Designing an antibody against SdhE

A lone tryptophan stands among the many acidic residues of this site on SdhE, an FAD assembly factor from Alphaproteobacteria. The binder is an antibody Fv. All structures and binding effects here are computed estimates, untested by experiment.

Target sequence: MRSIRRGIKEMDILLKGFADENLAQMDDETLEIYEAILNENDQDLYQWVTGQAAAPEPLAGLIKTISQTYQK

Starting design: VH: EVQLVESGGGLVQPGGSLRLSCAASGFTFSDYSIHWVRQAPGKGLEWVARIDPDDGDTRYADSVKGRFTISADTSKNTAYLQMNSLRAEDTAVYYCARTKIYGGTTRFPLRYWGQGTLVTVSS VL: DIQMTQSPSSLSASVGDRVTITCRASQDLLYSRYNYLAWYQQKPGKAPKLLIYWASNLASGVPSRFSGSGSGTDFTLTISSLQPEDFATYYCQQSGSEPYTFGQGTKVEIK

In silico complex, binder last:
């Protein structure tokens, strides 16, 4: 439970930071993708963002953009 | 504001040709796939073709393959549908629509549509 | 090609009624985690308007009385309390495989 919650906390901070920087520039389609990402399991999100697993096809582009932010 | 405006519809004889235009504004043209969807009078919707302006990839419905050619001119933010060897069953309102190119896939819905342009194929 | 079959072809309903429209795909639309099924509303002389994407997600600006459900091959559009502006034709559409295909449409008429 604690290790899962730690991964969730890191993804929440990353996603919030990404939204704070990018939300105003997102078109409607990208916002819909972002909302779908927010509804995904945080453990799965962590694996996609860190490259440990392939992201689902409709999310892959935005996940790649988020992943580039994370690697900083 | 996102806009898609179709033009070039009209009356044409069977076996004839017509070129439709889809002028786009309010978005980065190369970031989106452009689709043509048609609707015969009193009938349902039929997907016709797609182009991805970034790499020029195209797809066609079997009903139009070999007769229709979709293209794009990114310098003019315009997609085209060249229709050759027209038949009576090609009579329809032709809509252009966009989907997001994101992650290299076109599995997104058709969110934005133009107003349509009527093509009538009749003797 | 994936064939899309809507039911019914038409229905009559009164303002305030709950309306349900079904859509069946000839092949599974669930790919990875998502069902590639959209619903559109079309009024006479107008272009289609996106209502629902990925089977159950409400498009921006669409009233909450519209909802989508289903998975795999069987999908439902529900209008919980029909309004005067909802009398239109509704189409389902799959985007899981090219060529993209639409259902034949369901006309919702005033009773």
């Amino acid at each position: 439970m604690r290790s899962i919650r730690r991964g969730i906390k890191e993804m929440d901070i990353l996603l919030k930071g990404f939204a704070d920087e990018n939300l105003a520039q997102m078109d409607d389609e990208t916002l819909e993708i972002y909302e779908a990402i927010l509804n995904e399991n945080d453990q799965d999100l962590y694996q996609w963002v860190t490259g440990q697993a392939a992201a689902p096809e409709p999310l892959a582009g935005l996940i790649k953009t988020i992943s580039q932010t994370y690697q900083k | 504001e996102v806009q898609l405006v179709e033009s070039g519809g009209g009356l044409v004889q069977p076996g004839g040709s017509l070129r439709l235009s889809c002028a786009a504004s309010g978005f980065t043209f190369s970031d989106y796939s452009i689709h043509w969807v048609r609707q015969a009078p009193g009938k349902g919707l039929e997907w016709v073709a797609r182009i991805d302006p970034d790499d020029g990839d195209t797809r066609y419905a079997d009903s139009v393959k070999g007769r229709f050619t979709i293209s794009a001119d990114t310098s003019k933010n315009t997609a085209y549908l060249q229709m050759n060897s027209l038949r009576a069953e090609d009579t329809a309102v032709y809509y252009c629509a966009r989907t997001k190119i994101y992650g290299g896939t076109t599995r997104f819905p058709l969110r934005y549509w133009g107003q349509g342009t009527l093509v009538t194929v009749s003797s | 090609d994936i064939q899309m079959t809507q039911s019914p072809s038409s229905l009559s309903a009164s303002v305030g009624d709950r309306v349900t429209i079904t859509c069946r795909a000839s092949q599974d639309l669930l790919y990875s985690r998502y069902n590639y099924l959209a619903w559109y509303q079309q009024k006479p002389g107008k272009a289609p308007k996106l209502l629902i994407y990925w089977a159950s997600n409400l498009a921006s600006g669409v009233p909450s009385r519209f909802s989508g459900s289903g998975s795999g091959t069987d999908f439902t559009l529900t209008i919980s309390s029909l309004q005067p502006e909802d009398f239109a034709t509704y189409y389902c559409q799959q985007s899981g495989s090219e060529p993209y295909t639409f259902g034949q449409g369901t006309k919702v008429e005033i009773k």

Numbering is sequential along each chain. Antibody residues are marked VH or VL, and unmarked residues belong to SdhE. Each variant is made from, and compared with, the template: the best design so far.

1. VL Tyr34 hydrogen-bonds to Glu40 and lies against Pro56, Pro58 and Leu59, while VL Ser60 grazes Glu32. Do VL p.Tyr34His and p.Ser60Arg improve complementarity? No, predicted binding worsens, and the template stays. No reliable pose emerges. Histidine may cover the proline-rich patch less well, but either mutation could be responsible.

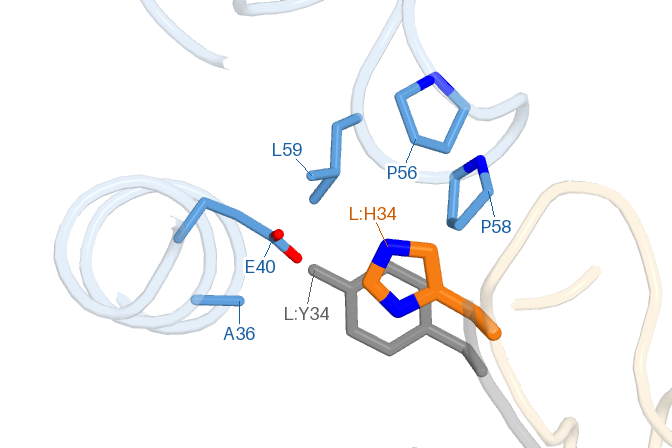
VL p.Tyr34His near Glu40, Pro56, Pro58 and Leu59, with the old side chain gray, the new one orange and target residues blue. Here and below, any dashes link polar atoms that lie close in one sampled model; the text counts only contacts that most of the models share.

2. VH Tyr112, in CDR-H3, hydrogen-bonds to Asp28. Any binding penalty from VH p.Tyr112Arg? None; it's a predicted bonus, and this variant becomes the template. Arginine forms a salt bridge with Asp28, and that charge pairing probably outweighs VH Arg107 losing its hold on Glu57.

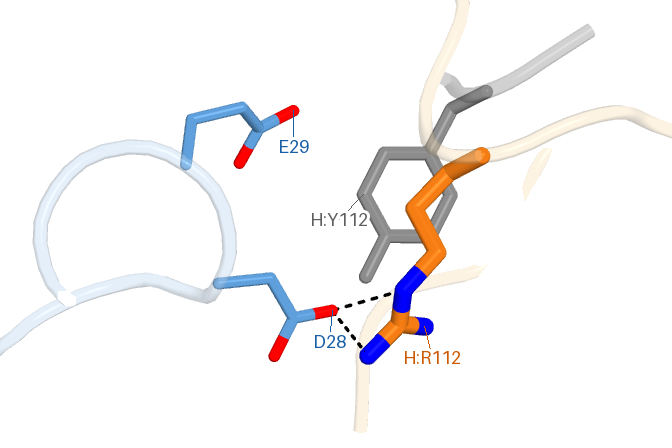
VH p.Tyr112Arg beside Asp28 and Glu29.

3. VH Tyr102 rests on Ile33, Gly61 and Leu62. Framework residue VL Tyr53 touches Glu32 and hydrogen-bonds to its backbone. Do VH p.Tyr102Ile and VL p.Tyr53Phe hurt or help? They help in the model, and both are kept. The isoleucine meets Ile33 and Pro58, while the phenylalanine stays against Glu32 without the hydrogen bond. A compact nonpolar side chain may suit the patch around Ile33, though the credit cannot be divided.

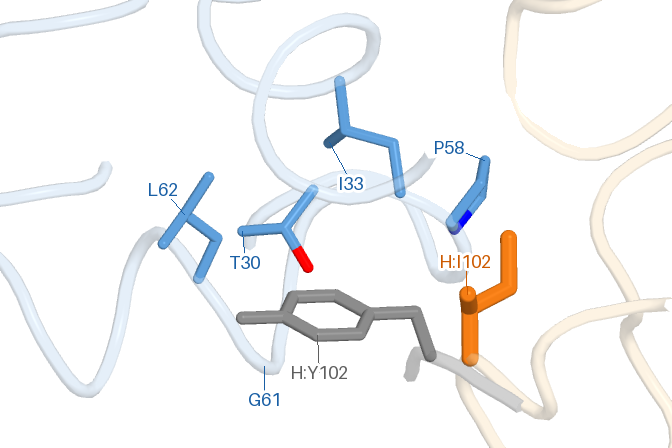
VH p.Tyr102Ile among Ile33, Pro58, Gly61 and Leu62.

4. VH Lys100 lies against Asp27 and Glu29, forming a salt bridge with the former. VH Ile102 touches Ile33 and Pro58. Do VH p.Lys100His and p.Ile102Arg improve the fit? No, predicted binding worsens sharply, and both are dropped. The complex cannot be placed with confidence. Plausibly, the pair removes a charge where the target is acidic and adds one where it is nonpolar.

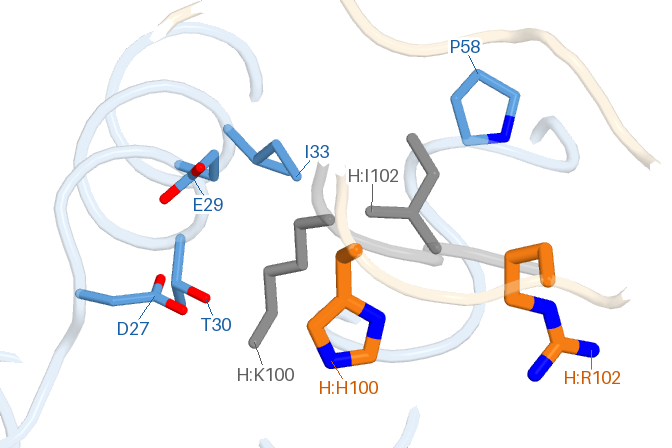
VH p.Lys100His and p.Ile102Arg overlaid on the template's pose, near Asp27, Glu29, Ile33 and Pro58.

5. VH Lys100 pairs with Asp27, and VH Phe108 sits against Glu29, Glu32 and Ile33. Is there a penalty for VH p.Lys100Arg with p.Phe108Tyr? Yes, a large predicted one, so the template stands. There is no dependable pose to inspect. Arginine keeps the charge, but its broad tip may not fit where lysine does; this variant alone cannot separate the mutations.

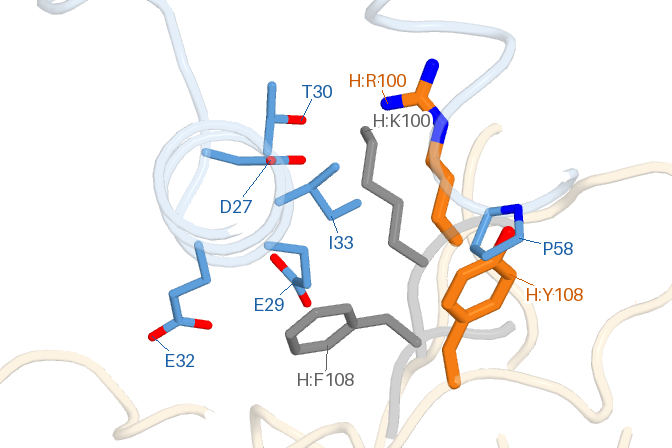
VH p.Lys100Arg and p.Phe108Tyr overlaid on the template's pose, near Asp27, Glu29, Glu32 and Ile33.

6. VH Arg98 forms a salt bridge with Glu29, and VL Asn57 just reaches Ala36. Can you say whether VH p.Arg98Tyr plus VL p.Asn57Val hurts or helps? It hurts modelled binding badly and is set aside. The pose becomes uncertain. Losing the charged partner of Glu29 seems the likelier cause, since the asparagine made so little contact.

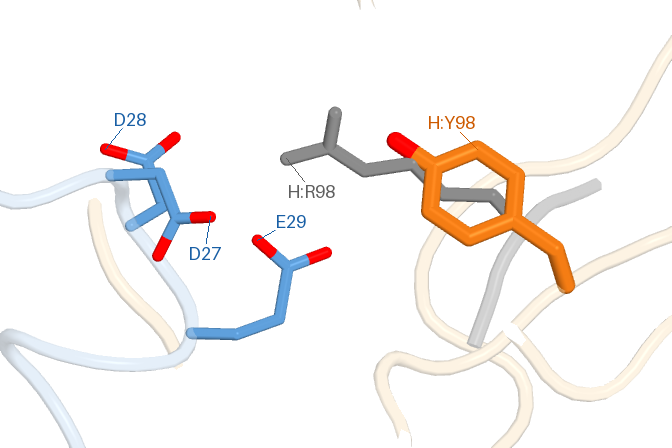
VH p.Arg98Tyr near Asp27, Asp28 and Glu29.

7. Neither VH Ile34 nor VL Gly96 touches the target consistently. Do VH p.Ile34Met and VL p.Gly96Tyr improve complementarity? Yes, predicted binding improves, and both join the template. The new side chains make no steady contact either, although VL Tyr31 now rests on Glu57. The effect may be indirect, through loop shape; the contacts do not settle it.

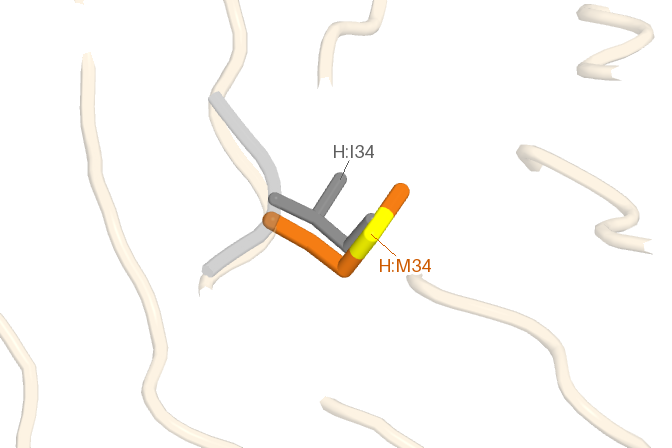
VH p.Ile34Met, with no target residue close enough to draw.

8. VH Lys100 now hydrogen-bonds to Thr30 besides engaging Asp27 and Glu29, and VH Gly104 brushes Glu57. Any penalty from VH p.Lys100Leu and p.Gly104Arg? Yes, the model predicts one, and neither is kept. Leucine touches only Glu29, the arginine finds no steady partner, and VH Phe108 slips off Glu29 and Glu32. Losing lysine's salt bridge and hydrogen bond is a likely cost.

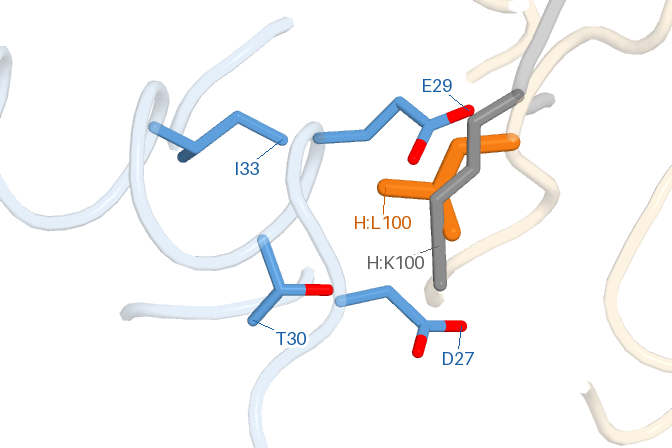
VH p.Lys100Leu near Asp27, Glu29 and Thr30.

9. VL Tyr34 links Glu40 to the Pro56, Pro58 and Leu59 patch, while VL Tyr36 skims Pro58. Do VL p.Tyr34Arg and p.Tyr36Phe hurt or help? They hurt predicted binding, leaving the template unchanged. Both new residues lie against Pro58, and the arginine forms a salt bridge with Glu40. However, it misses Pro56 and Leu59, and VL Arg33 loses Glu40 and Trp48. The two arginines appear to compete for one carboxylate.

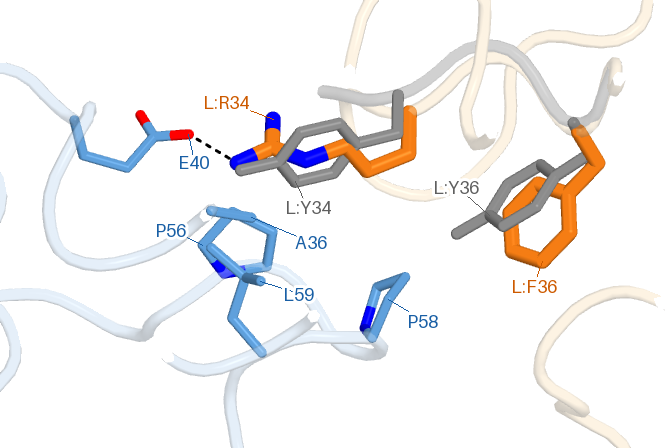
VL p.Tyr34Arg and p.Tyr36Phe near Glu40, Pro56, Pro58 and Leu59.

10. VH Phe29, in CDR-H1, has no steady target contact. Does VH p.Phe29Ile improve the interface? No, predicted binding is essentially unchanged, and phenylalanine is retained. Isoleucine also stays clear of the target, which probably explains the lack of effect.

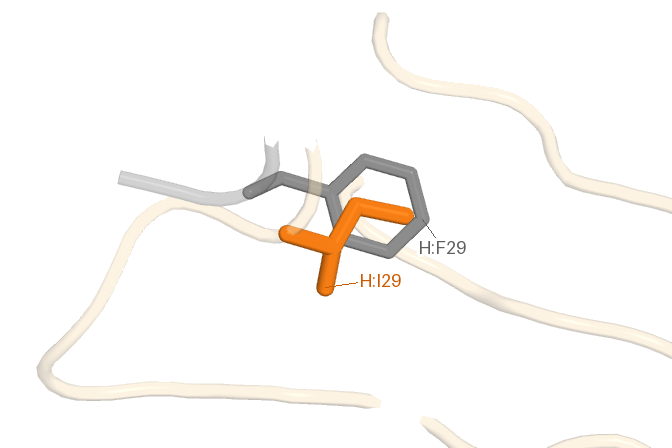
VH p.Phe29Ile, with no target residue in drawing range.

11. VH Phe108 covers Glu29, Glu32 and Ile33, and VH Arg112 pairs with Asp28. Any penalty from VH p.Phe108Arg with the reversion p.Arg112Tyr? Yes, a heavy one in the model, so both are discarded. VH Arg108 touches only Ile33 and pairs with neither glutamate. VH Tyr112 hydrogen-bonds to Asp28, whose salt bridge passes to VH Arg111. Undoing an earlier gain probably compounds the loss of a well-seated ring.

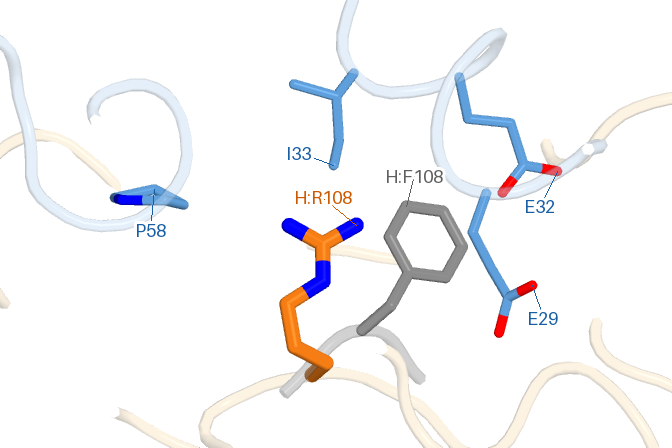
VH p.Phe108Arg near Glu29, Glu32 and Ile33.

12. VL Ser32 hydrogen-bonds to the Glu57 backbone. VL Arg33 forms salt bridges with Glu40 and Asp44 and lies against Trp48 and Pro56. Do VL p.Ser32Ile and p.Arg33Leu hurt or help? They greatly hurt predicted binding and are not kept. Leucine still reaches Trp48 and Pro56, but isoleucine makes no lasting contact, and VL Tyr31 loses a hydrogen bond to Glu57. Nonpolar packing apparently cannot replace these polar links.

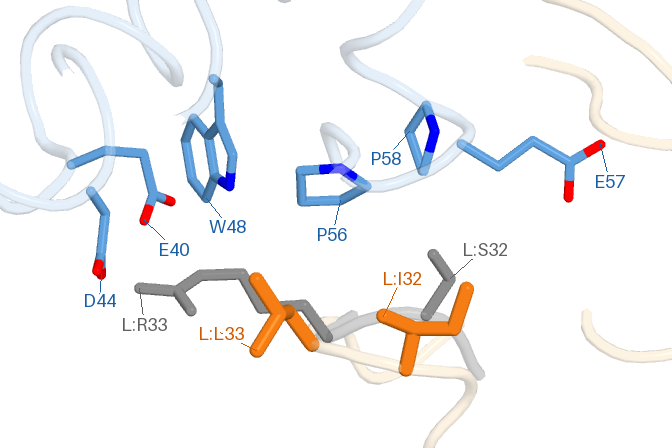
VL p.Arg33Leu and p.Ser32Ile near Glu40, Asp44, Trp48, Pro56 and Glu57.

13. VH Tyr32 hydrogen-bonds to Asp27, VL Phe53 leans on Glu32, and VL Trp54 spans Ile33, Ala36, Pro58 and Leu59. Do VH p.Tyr32Arg, VL p.Phe53Lys and VL p.Trp54Phe improve complementarity? No, modelled binding is far worse, and the template holds. No trustworthy pose results. The smaller ring may underfill the nonpolar patch, but the added charges could also be at fault.

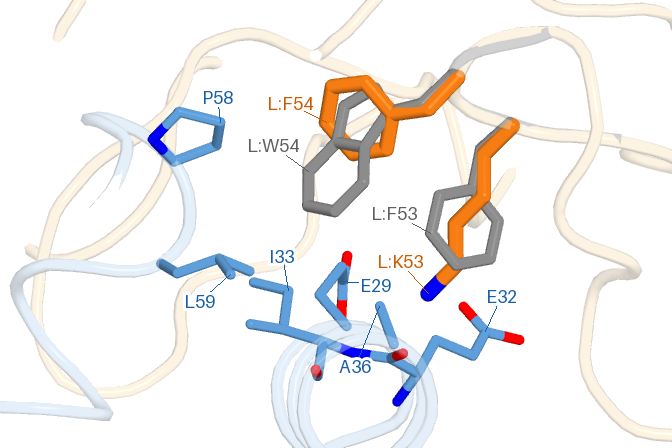
VL p.Trp54Phe and p.Phe53Lys overlaid on the template's pose, near Glu32, Ile33, Ala36, Pro58 and Leu59.

14. VL Tyr34 contacts Glu40, Pro56, Pro58 and Leu59, whereas VL Ala59 hardly meets Glu32. Is there a penalty for VL p.Tyr34Arg paired with p.Ala59Gly? Yes, a steep predicted one, and neither is carried forward. As in variant 9, the arginine takes Glu40 while VL Arg33 loses Glu40 and Trp48, which strengthens the case for competition. Glycine remains marginal to Glu32, so the contacts leave the larger drop unexplained.

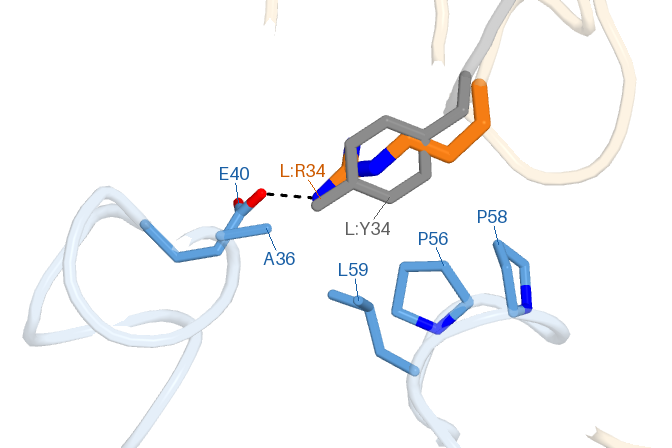
VL p.Tyr34Arg near Glu40, Pro56, Pro58 and Leu59.

15. VH Phe108 rests on Glu29, Glu32 and Ile33, VH Leu110 has no steady target contact, and VL Ala59 grazes Glu32. Do VH p.Phe108Tyr, VH p.Leu110Phe and VL p.Ala59Val hurt or help? They help predicted binding, and all enter the template. Tyrosine keeps the ring's contacts and adds a hydrogen bond to Glu32; the other two remain peripheral. VH Ile102 trades Pro58 for Thr30, Gly61 and Leu62. The new bond may contribute, though it is not tested alone. Tyrosine's tolerance here points to VH p.Lys100Arg as the trouble in variant 5.

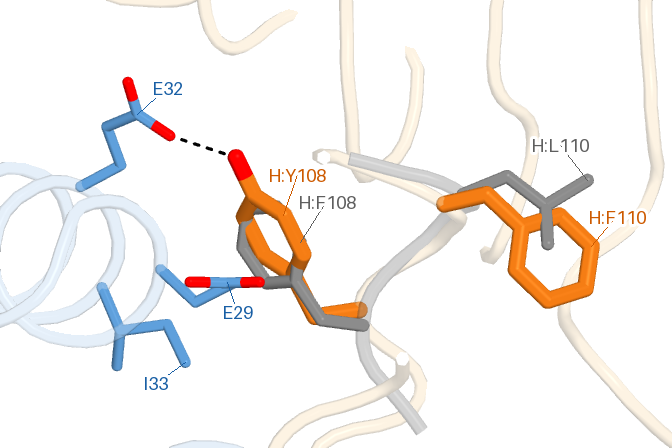
VH p.Phe108Tyr and p.Leu110Phe near Glu29, Glu32 and Ile33.

16. VH Lys100 engages Asp27 and Glu29, VH Ile102 touches Thr30, Gly61 and Leu62, and VH Tyr108 contacts Glu29, Glu32 and Ile33. Do VH p.Lys100Arg, p.Ile102Phe and p.Tyr108Arg improve the fit? No, predicted binding falls sharply, and all are dropped. The pose is too uncertain to read. Both arginines appeared in earlier poor variants, so either is a suspect.

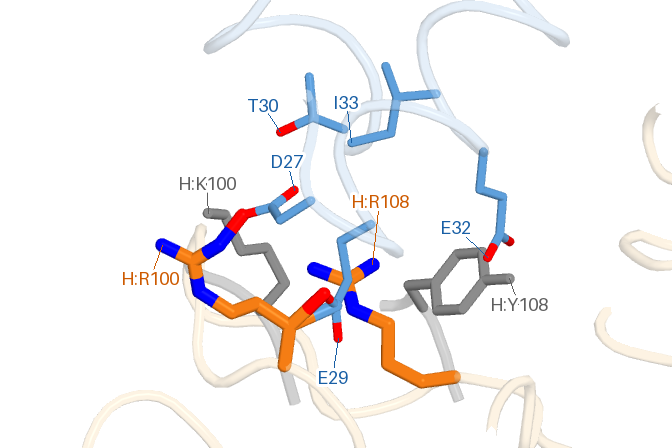
VH p.Lys100Arg and p.Tyr108Arg near Asp27, Glu29, Glu32 and Ile33.

17. VH Tyr108 lies over Glu29, Glu32 and Ile33, and VL Tyr36 touches Pro58. VL Ser60 now hydrogen-bonds to Glu32 through backbone and side chain. Any penalty from VH p.Tyr108Asp, VL p.Tyr36His and VL p.Ser60Thr? Yes, a large computed one, so the template stays. Threonine preserves the hydrogen bonds, but aspartate only brushes Glu29, histidine scarcely reaches Pro58, and VH Ile102 loses its contacts. Replacing a ring with a negative charge beside two glutamates is probably the main cost.

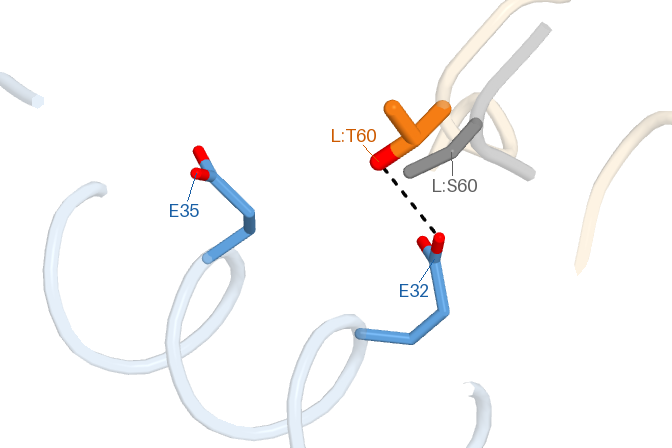
VL p.Ser60Thr near Glu32 and Glu35.

Variant 15 is the best overall, with a confidently modelled interface and far better predicted binding than the start. It carries VH p.Ile34Met, p.Tyr102Ile, p.Phe108Tyr, p.Leu110Phe and p.Tyr112Arg, plus VL p.Tyr53Phe, p.Ala59Val and p.Gly96Tyr.

Final design: VH: EVQLVESGGGLVQPGGSLRLSCAASGFTFSDYSMHWVRQAPGKGLEWVARIDPDDGDTRYADSVKGRFTISADTSKNTAYLQMNSLRAEDTAVYYCARTKIIGGTTRYPFRRWGQGTLVTVSS VL: DIQMTQSPSSLSASVGDRVTITCRASQDLLYSRYNYLAWYQQKPGKAPKLLIFWASNLVSGVPSRFSGSGSGTDFTLTISSLQPEDFATYYCQQSYSEPYTFGQGTKVEIK

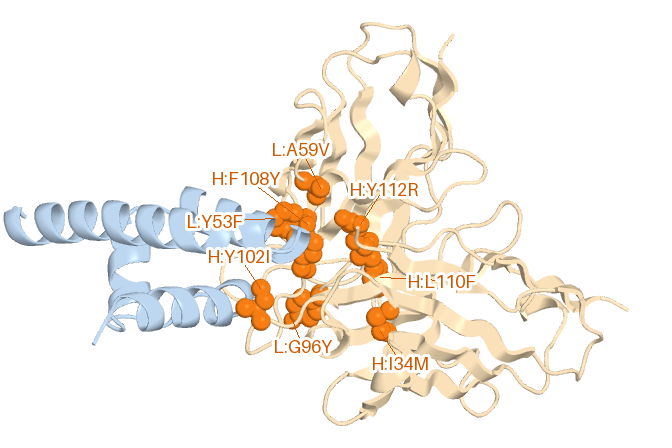
The final complex, with the target pale blue, the binder pale orange and side chains that differ from the start as orange spheres.

The predictions favor positive charges matched to particular acids: VH Lys100 to Asp27, VH Arg112 to Asp28, VH Arg98 to Glu29, VH Arg111 to Glu32, and VL Arg33 to Glu40 and Asp44, beside Trp48. Between these, they favor rings and nonpolar side chains: VL Trp54 and VL Tyr34 over Pro58 and Leu59, VH Ile102 against Gly61 and Leu62, and an aromatic at VH 108 over Ile33, with tyrosine also bonding to Glu32.

Although most mutations are tested only in combination, the predictions argue against replacing VH Lys100, even with arginine, removing the charge of VH Arg98 or VL Arg33, or putting either charge at VH 108. They also disfavor a second arginine next to VL Arg33. On this acidic surface, an added positive charge seems to pay only when it finds a free partner without sacrificing good packing.